Antibody Fv substitutions against a Propionibacteriaceae polyketide cyclase

The target was a polyketide cyclase / dehydrase and lipid transport protein from Propionibacteriaceae, or possibly one domain of it.

Target sequence: MSLRLEVSRTLRAAPQRVWAELVDWPRQDLWIPFTHVRATSDRTRGLGVRVAALSGFRLGPVPVGLLDRFVITGWTPPVEAVDGGPAELAVLHLGPYFTGEGSFKVHDDPAGCRLVCTEVFTLPGGTERLLRPALPLMRRGFAASLETLAGIVEGPEGADAGGLRSAAA

Starting Fv, numbered sequentially along each chain: VH: QVQLQQSGPELVRPGASVKISCKASGYTLTRRFINWVKQRPGQGLEWIGWIMHSTGYTKYNEKFKGKATLTVDKSSSTAFMQLSSLTSEDSAVYFCATRIGDALVYWGQGTTVTVSS VL: DIVMTQAAFSNPVTLGTSASISCRSSKSLLSLSGFIYLYWYLQRPGQSPQLLIYRASNRLSGVPDRFSGSGSGTDFALRISRVEAEDVGVYYCGQNLGSLLTFGTGTKLELK

All structures and effects on binding were computed rather than measured, so any of them may be mistaken.

1. The first design carried VH Trp50Val, at a CDR-H2 position where the tryptophan only grazed target Leu30. It ranked far lower than the starting Fv, which remained the working design. No reliable pose emerged. Such a light contact hardly explained the loss, so the indole may have mattered more as a support for the surrounding loops.

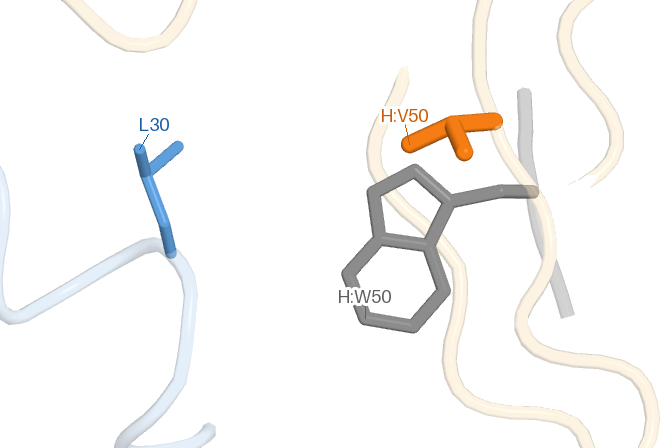
VH Trp50Val beside target Leu30, with the old side chain in gray, the new one in orange and the target in blue. The close-ups each come from a single predicted structure, whose polar contacts are dashed; the text goes by what most predictions agree on, which may be fewer bonds.

2. VH Phe33Pro replaced a CDR-H1 ring that lay against Thr148, Gly151 and Ile152 of a target helix. The substitution was predicted to impair binding severely and was dropped. The complex could not be modelled with confidence. Proline probably failed to cover the flat patch around the glycine, and may also have distorted the binder's backbone.

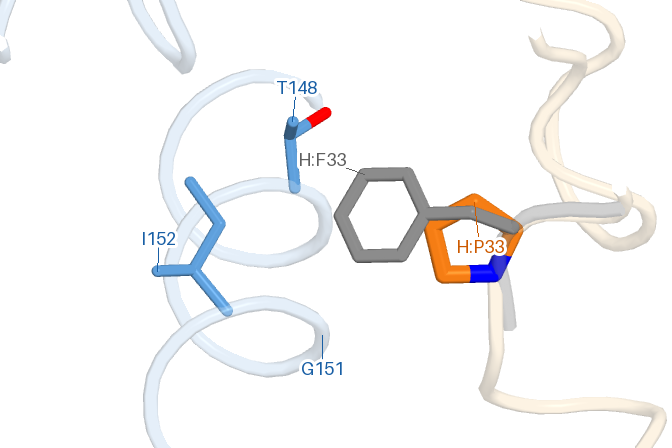
VH Phe33Pro with target Thr148, Gly151 and Ile152.

3. In CDR-L1, VL Tyr37Gly was made where the tyrosine hydrogen-bonded to target Glu21 and rested against Arg27. The modelled interaction got much weaker, so the tyrosine stayed. There was no trustworthy pose to inspect, but glycine presumably could replace neither the hydroxyl's bond nor the ring's packing surface.

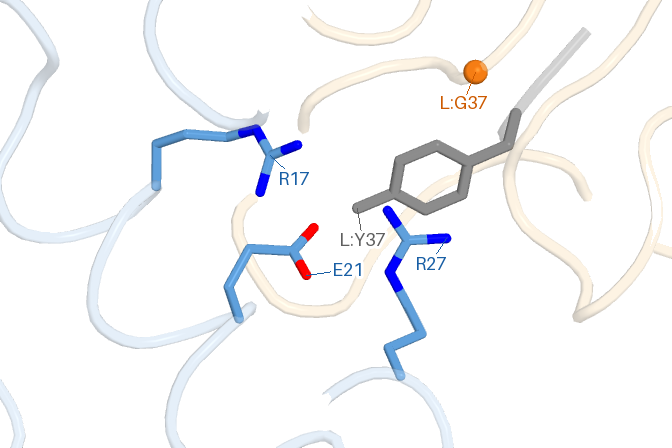
VL Tyr37Gly with target Arg17, Glu21 and Arg27.

4. VL Tyr54Asp changed a framework residue in contact with target Pro156 and Glu157. This design ranked lower and was set aside. Its binding geometry was uncertain. Aromatic rings stack well on proline, and aspartate probably gave up that packing while bringing a negative charge toward the glutamate.

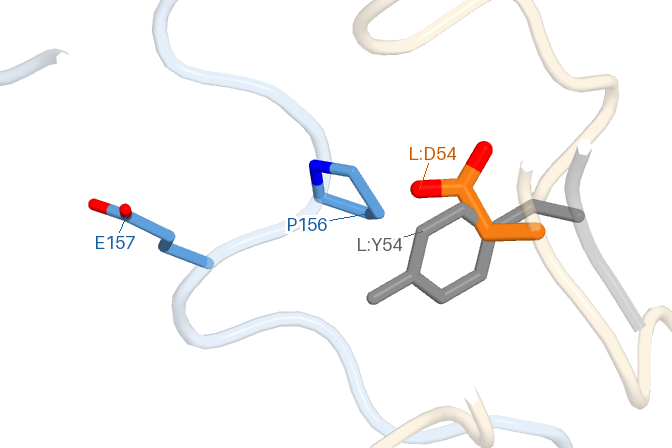
VL Tyr54Asp with target Pro156 and Glu157.

5. The CDR-H2 threonine altered by VH Thr55Asn sat against target Ala144. Predicted binding was essentially unchanged, and the working design kept threonine. The asparagine hydrogen-bonded to the backbone of target Ala144 and to Thr148. Those bonds may only have repaid the cost of stripping water from the amide and losing the threonine's packing.

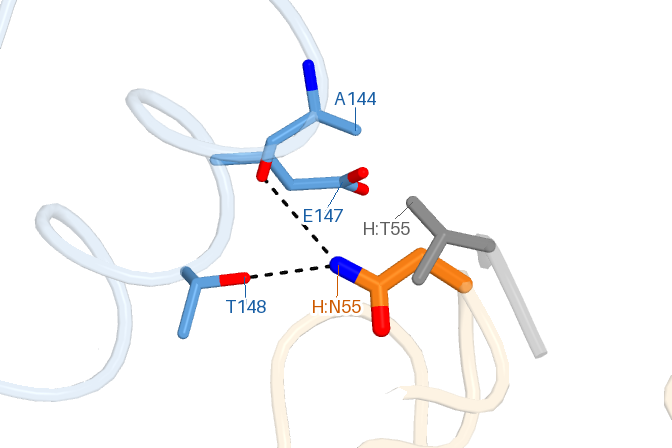
VH Thr55Asn with target Ala144, Glu147 and Thr148.

6. VH Asp102Arg reversed the charge of a CDR-H3 residue that formed a salt bridge with target Arg17. It was predicted to diminish binding greatly and was not retained. No dependable pose was found. A long, positive side chain facing the target's arginine would likely have caused both repulsion and crowding.

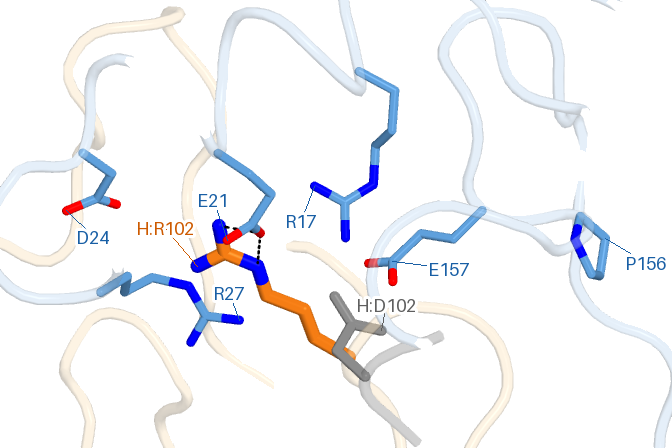
VH Asp102Arg with target Arg17, Glu21, Asp24, Arg27, Pro156 and Glu157.

7. Next came VL Ser31Asp, at a CDR-L1 serine hydrogen-bonded to target Asp24. The design ranked far lower and was discarded. Its own contacts could not be assigned reliably, but exchanging a hydroxyl donor for a carboxylate probably left two negative charges facing each other.

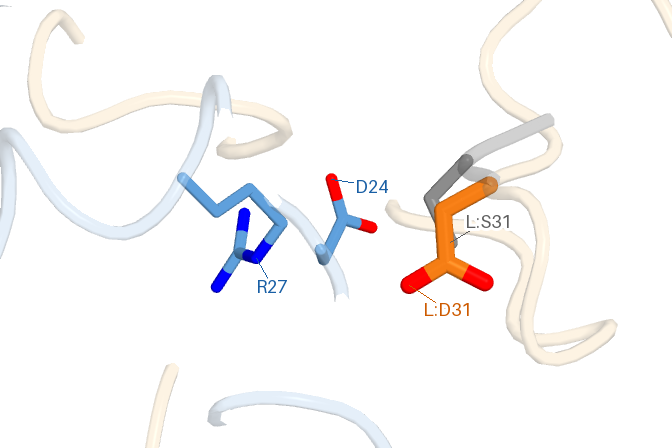
VL Ser31Asp, overlaid on the working design's pose, with target Asp24 and Arg27.

8. VL Ser61Asp altered a CDR-L2 position with no consistent target contact. The modelled interaction stayed about the same, and serine was kept. The aspartate just brushed target Asp160, apparently too peripheral an encounter for the like charges to matter much.

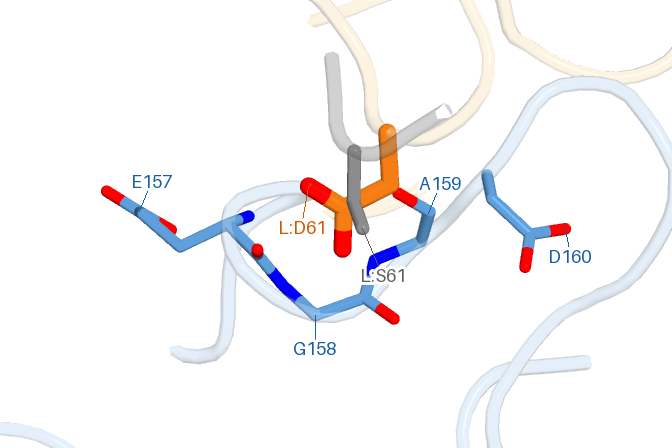
VL Ser61Asp with target Glu157, Gly158, Ala159 and Asp160.

9. At the base of CDR-H3, VH Arg99Gln replaced an arginine that had no persistent contact with the target. The substitution was predicted to improve binding and entered the working design. Glutamine made no lasting contact either, so the contacts did not explain the gain. Removing a bulky, charged group may have helped the loop settle.

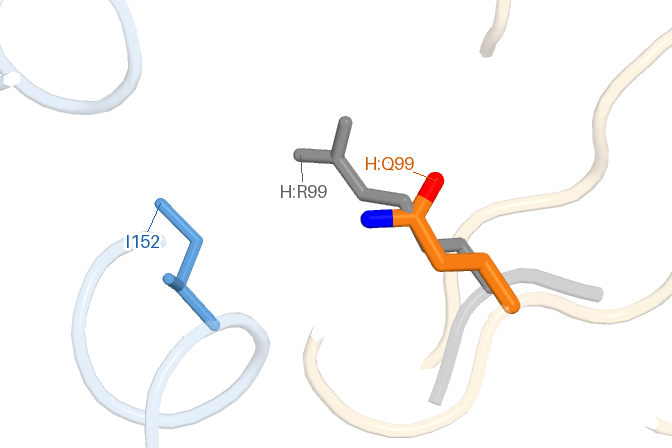
VH Arg99Gln with target Ile152.

10. One residue along, VH Ile100Asn exchanged an isoleucine that leaned on target Pro156. It ranked about level with the new working design and was not adopted. Asparagine only skimmed target Glu154, Gly155, Pro156 and Ala159. Meanwhile VH Ala103 gained contact with target Pro156, and VH Met52 lost contact with target Thr148. The gains and losses seemed to cancel.

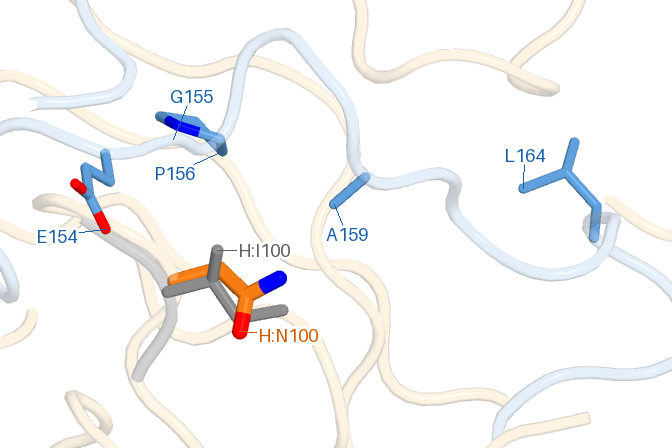
VH Ile100Asn with target Glu154, Gly155, Pro156, Ala159 and Leu164.

11. VL Ser33Asp changed a CDR-L1 serine that nestled against target Ala20. The modelled interaction became far weaker, and the serine remained. No convincing pose resulted. With target Glu21 and Asp24 nearby, the likeliest cause was a carboxylate forced against an already acidic patch.

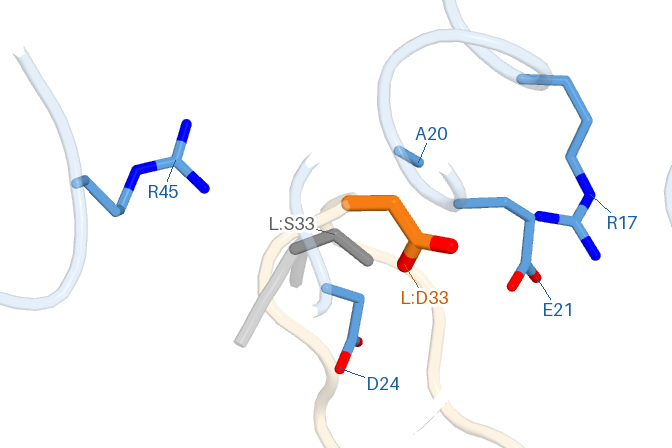
VL Ser33Asp, overlaid on the working design's pose, with target Arg17, Ala20, Glu21, Asp24 and Arg45.

12. VH Tyr106Phe removed the hydroxyl from a CDR-H3 ring touching target Leu164. The ranking hardly moved, so tyrosine was retained. Phenylalanine met the same leucine, suggesting that the ring supplied the contact and the hydroxyl added little.

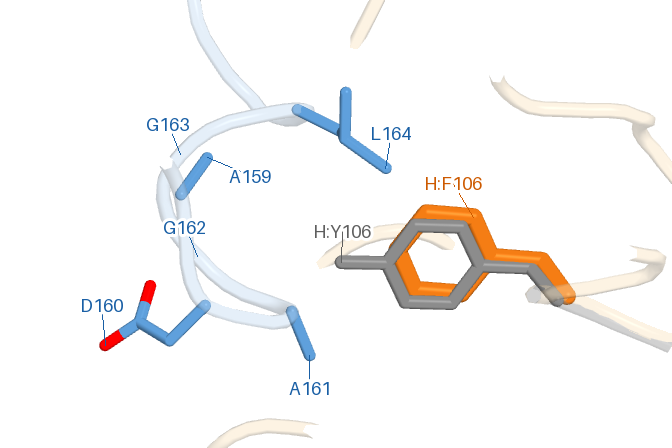
VH Tyr106Phe with the target segment from Ala159 to Leu164.

13. VH Asp102Thr put a small, neutral residue in place of the aspartate paired with target Arg17. This was predicted to boost binding, and it joined VH Gln99 in the working design. Threonine only lightly touched target Arg17, Arg27 and Ile152, while contacts appeared between VH Thr55 and target Ala144 and between VL Ser61 and target Gly158. The salt bridge may not have repaid the cost of partly burying a charge. Given the arginine result, this site seemed to suit a compact, uncharged side chain.

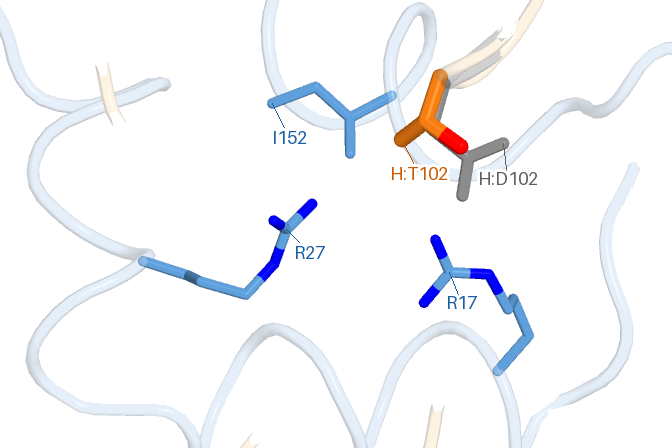
VH Asp102Thr with target Arg17, Arg27 and Ile152.

14. In CDR-L3, VL Asn96Gly removed the side chain of a residue whose backbone hydrogen-bonded to target Arg27. The design ranked far lower and was rejected. The backbone bond survived and VH Arg31 gained contact with target Glu147, but VL Tyr37 lost its hydrogen bond to target Arg27, and VL Ser61 parted from target Gly158. Glycine may have loosened a loop that helped position its neighbours.

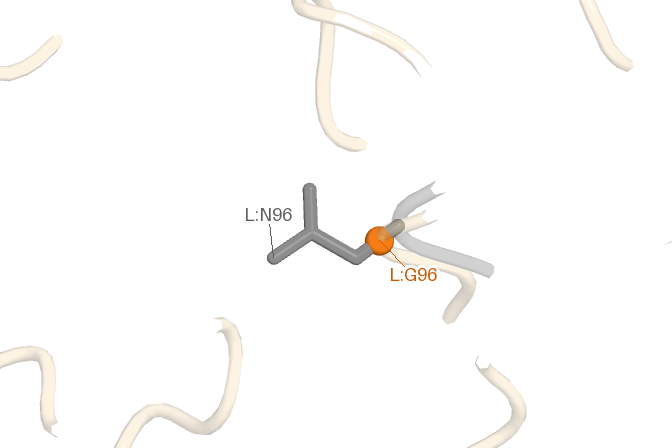
VL Asn96Gly, with no target residue near enough to be drawn.

15. VL Phe35Leu replaced a CDR-L1 ring lying across target Arg17 and Ala20. The modelled interaction got stronger, and leucine was carried forward. It kept only the Arg17 contact, and packing was also lost between VL Ser61 and target Gly158 and between VL Val63 and target Leu164. These losses did not account for the improvement, though a smaller side chain may have fitted the helix more comfortably.

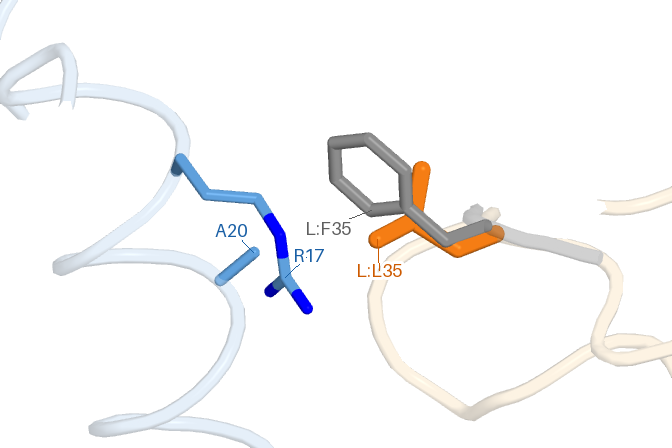
VL Phe35Leu with target Arg17 and Ala20.

16. VL Asn96Gly was then made in the working design containing VL Leu35, where the asparagine's backbone still bonded to target Arg27. Again it was predicted to impair binding severely, and asparagine stayed. Glycine preserved that bond, but VL Leu32 lost its backbone hydrogen bond to target Asp24, and VH Tyr57 came away from target Thr148. Losses elsewhere in both backgrounds pointed to a structural role for the asparagine.

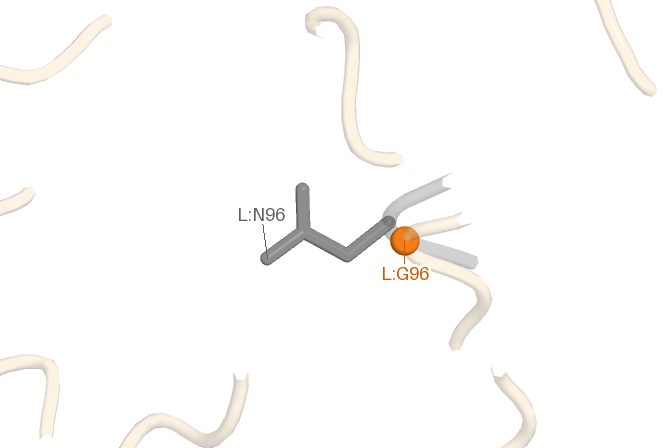
VL Asn96Gly in close-up, with no target residue within drawing range.

17. VH Ser54Gly was made at a CDR-H2 serine that hydrogen-bonded to target Glu147. It ranked lower, leaving the working design as it was. Glycine had no stable target contact, and the pose shifted. VH Arg31 no longer sat close to the like charge of target Arg12, but any relief was probably outweighed by the missing hydrogen bond and a more flexible loop.

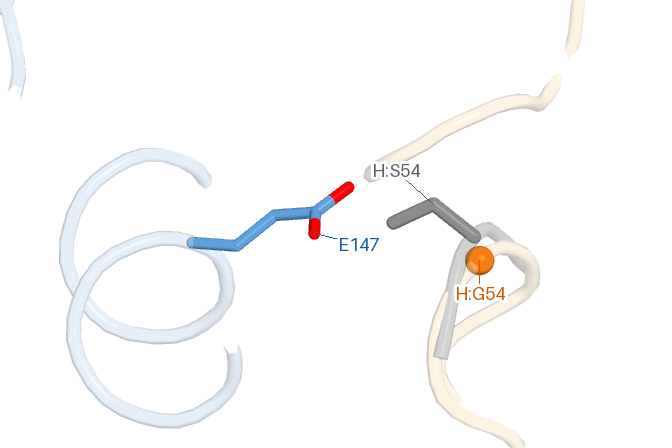
VH Ser54Gly with target Glu147.

The best design overall carried VH Arg99Gln + VH Asp102Thr + VL Phe35Leu. It ranked far higher than the starting Fv, and its interface was predicted with confidence.

Final Fv: VH: QVQLQQSGPELVRPGASVKISCKASGYTLTRRFINWVKQRPGQGLEWIGWIMHSTGYTKYNEKFKGKATLTVDKSSSTAFMQLSSLTSEDSAVYFCATQIGTALVYWGQGTTVTVSS VL: DIVMTQAAFSNPVTLGTSASISCRSSKSLLSLSGLIYLYWYLQRPGQSPQLLIYRASNRLSGVPDRFSGSGSGTDFALRISRVEAEDVGVYYCGQNLGSLLTFGTGTKLELK

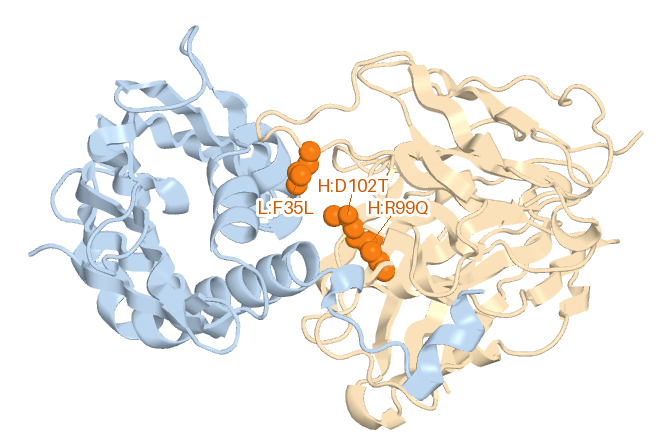
The final complex, with the target in pale blue, the binder in pale orange and the side chains that differ from the start as orange spheres.

For this target, the predictions favored a binder that engaged two main surfaces. Along target residues 144 to 157, they favored aromatic rings at VH 33, over Thr148, Gly151 and Ile152, and at VL 54, against Pro156, together with a hydroxyl at VH 54 for Glu147. The final model also had backbone hydrogen bonds from VH Gly101 to target Gly151 and Glu154, and a salt bridge from VL Arg55 to target Glu157, although neither position was varied.

Along target residues 17 to 27, they favored tyrosine at VL 37 to engage Glu21 and Arg27, small neutral residues at VL 31 and VL 33, and leucine over phenylalanine at VL 35. VL Asn96 was preferred to glycine even though it met the target through its backbone. In CDR-H3, neutral glutamine at VH 99 and threonine at VH 102 ranked above the charged residues compared with them. VH 55, VH 100, VH 106 and VL 61 each tolerated the one substitution tried, without benefit.

The predictions argued against aspartate next to the target's acidic residues at VL 31, VL 33 or VL 54, arginine at VH 102, and glycine at VL 37, VL 96 or VH 54. They also strongly disfavored trading VH Phe33 for proline or VH Trp50 for valine, however little that tryptophan touched the target.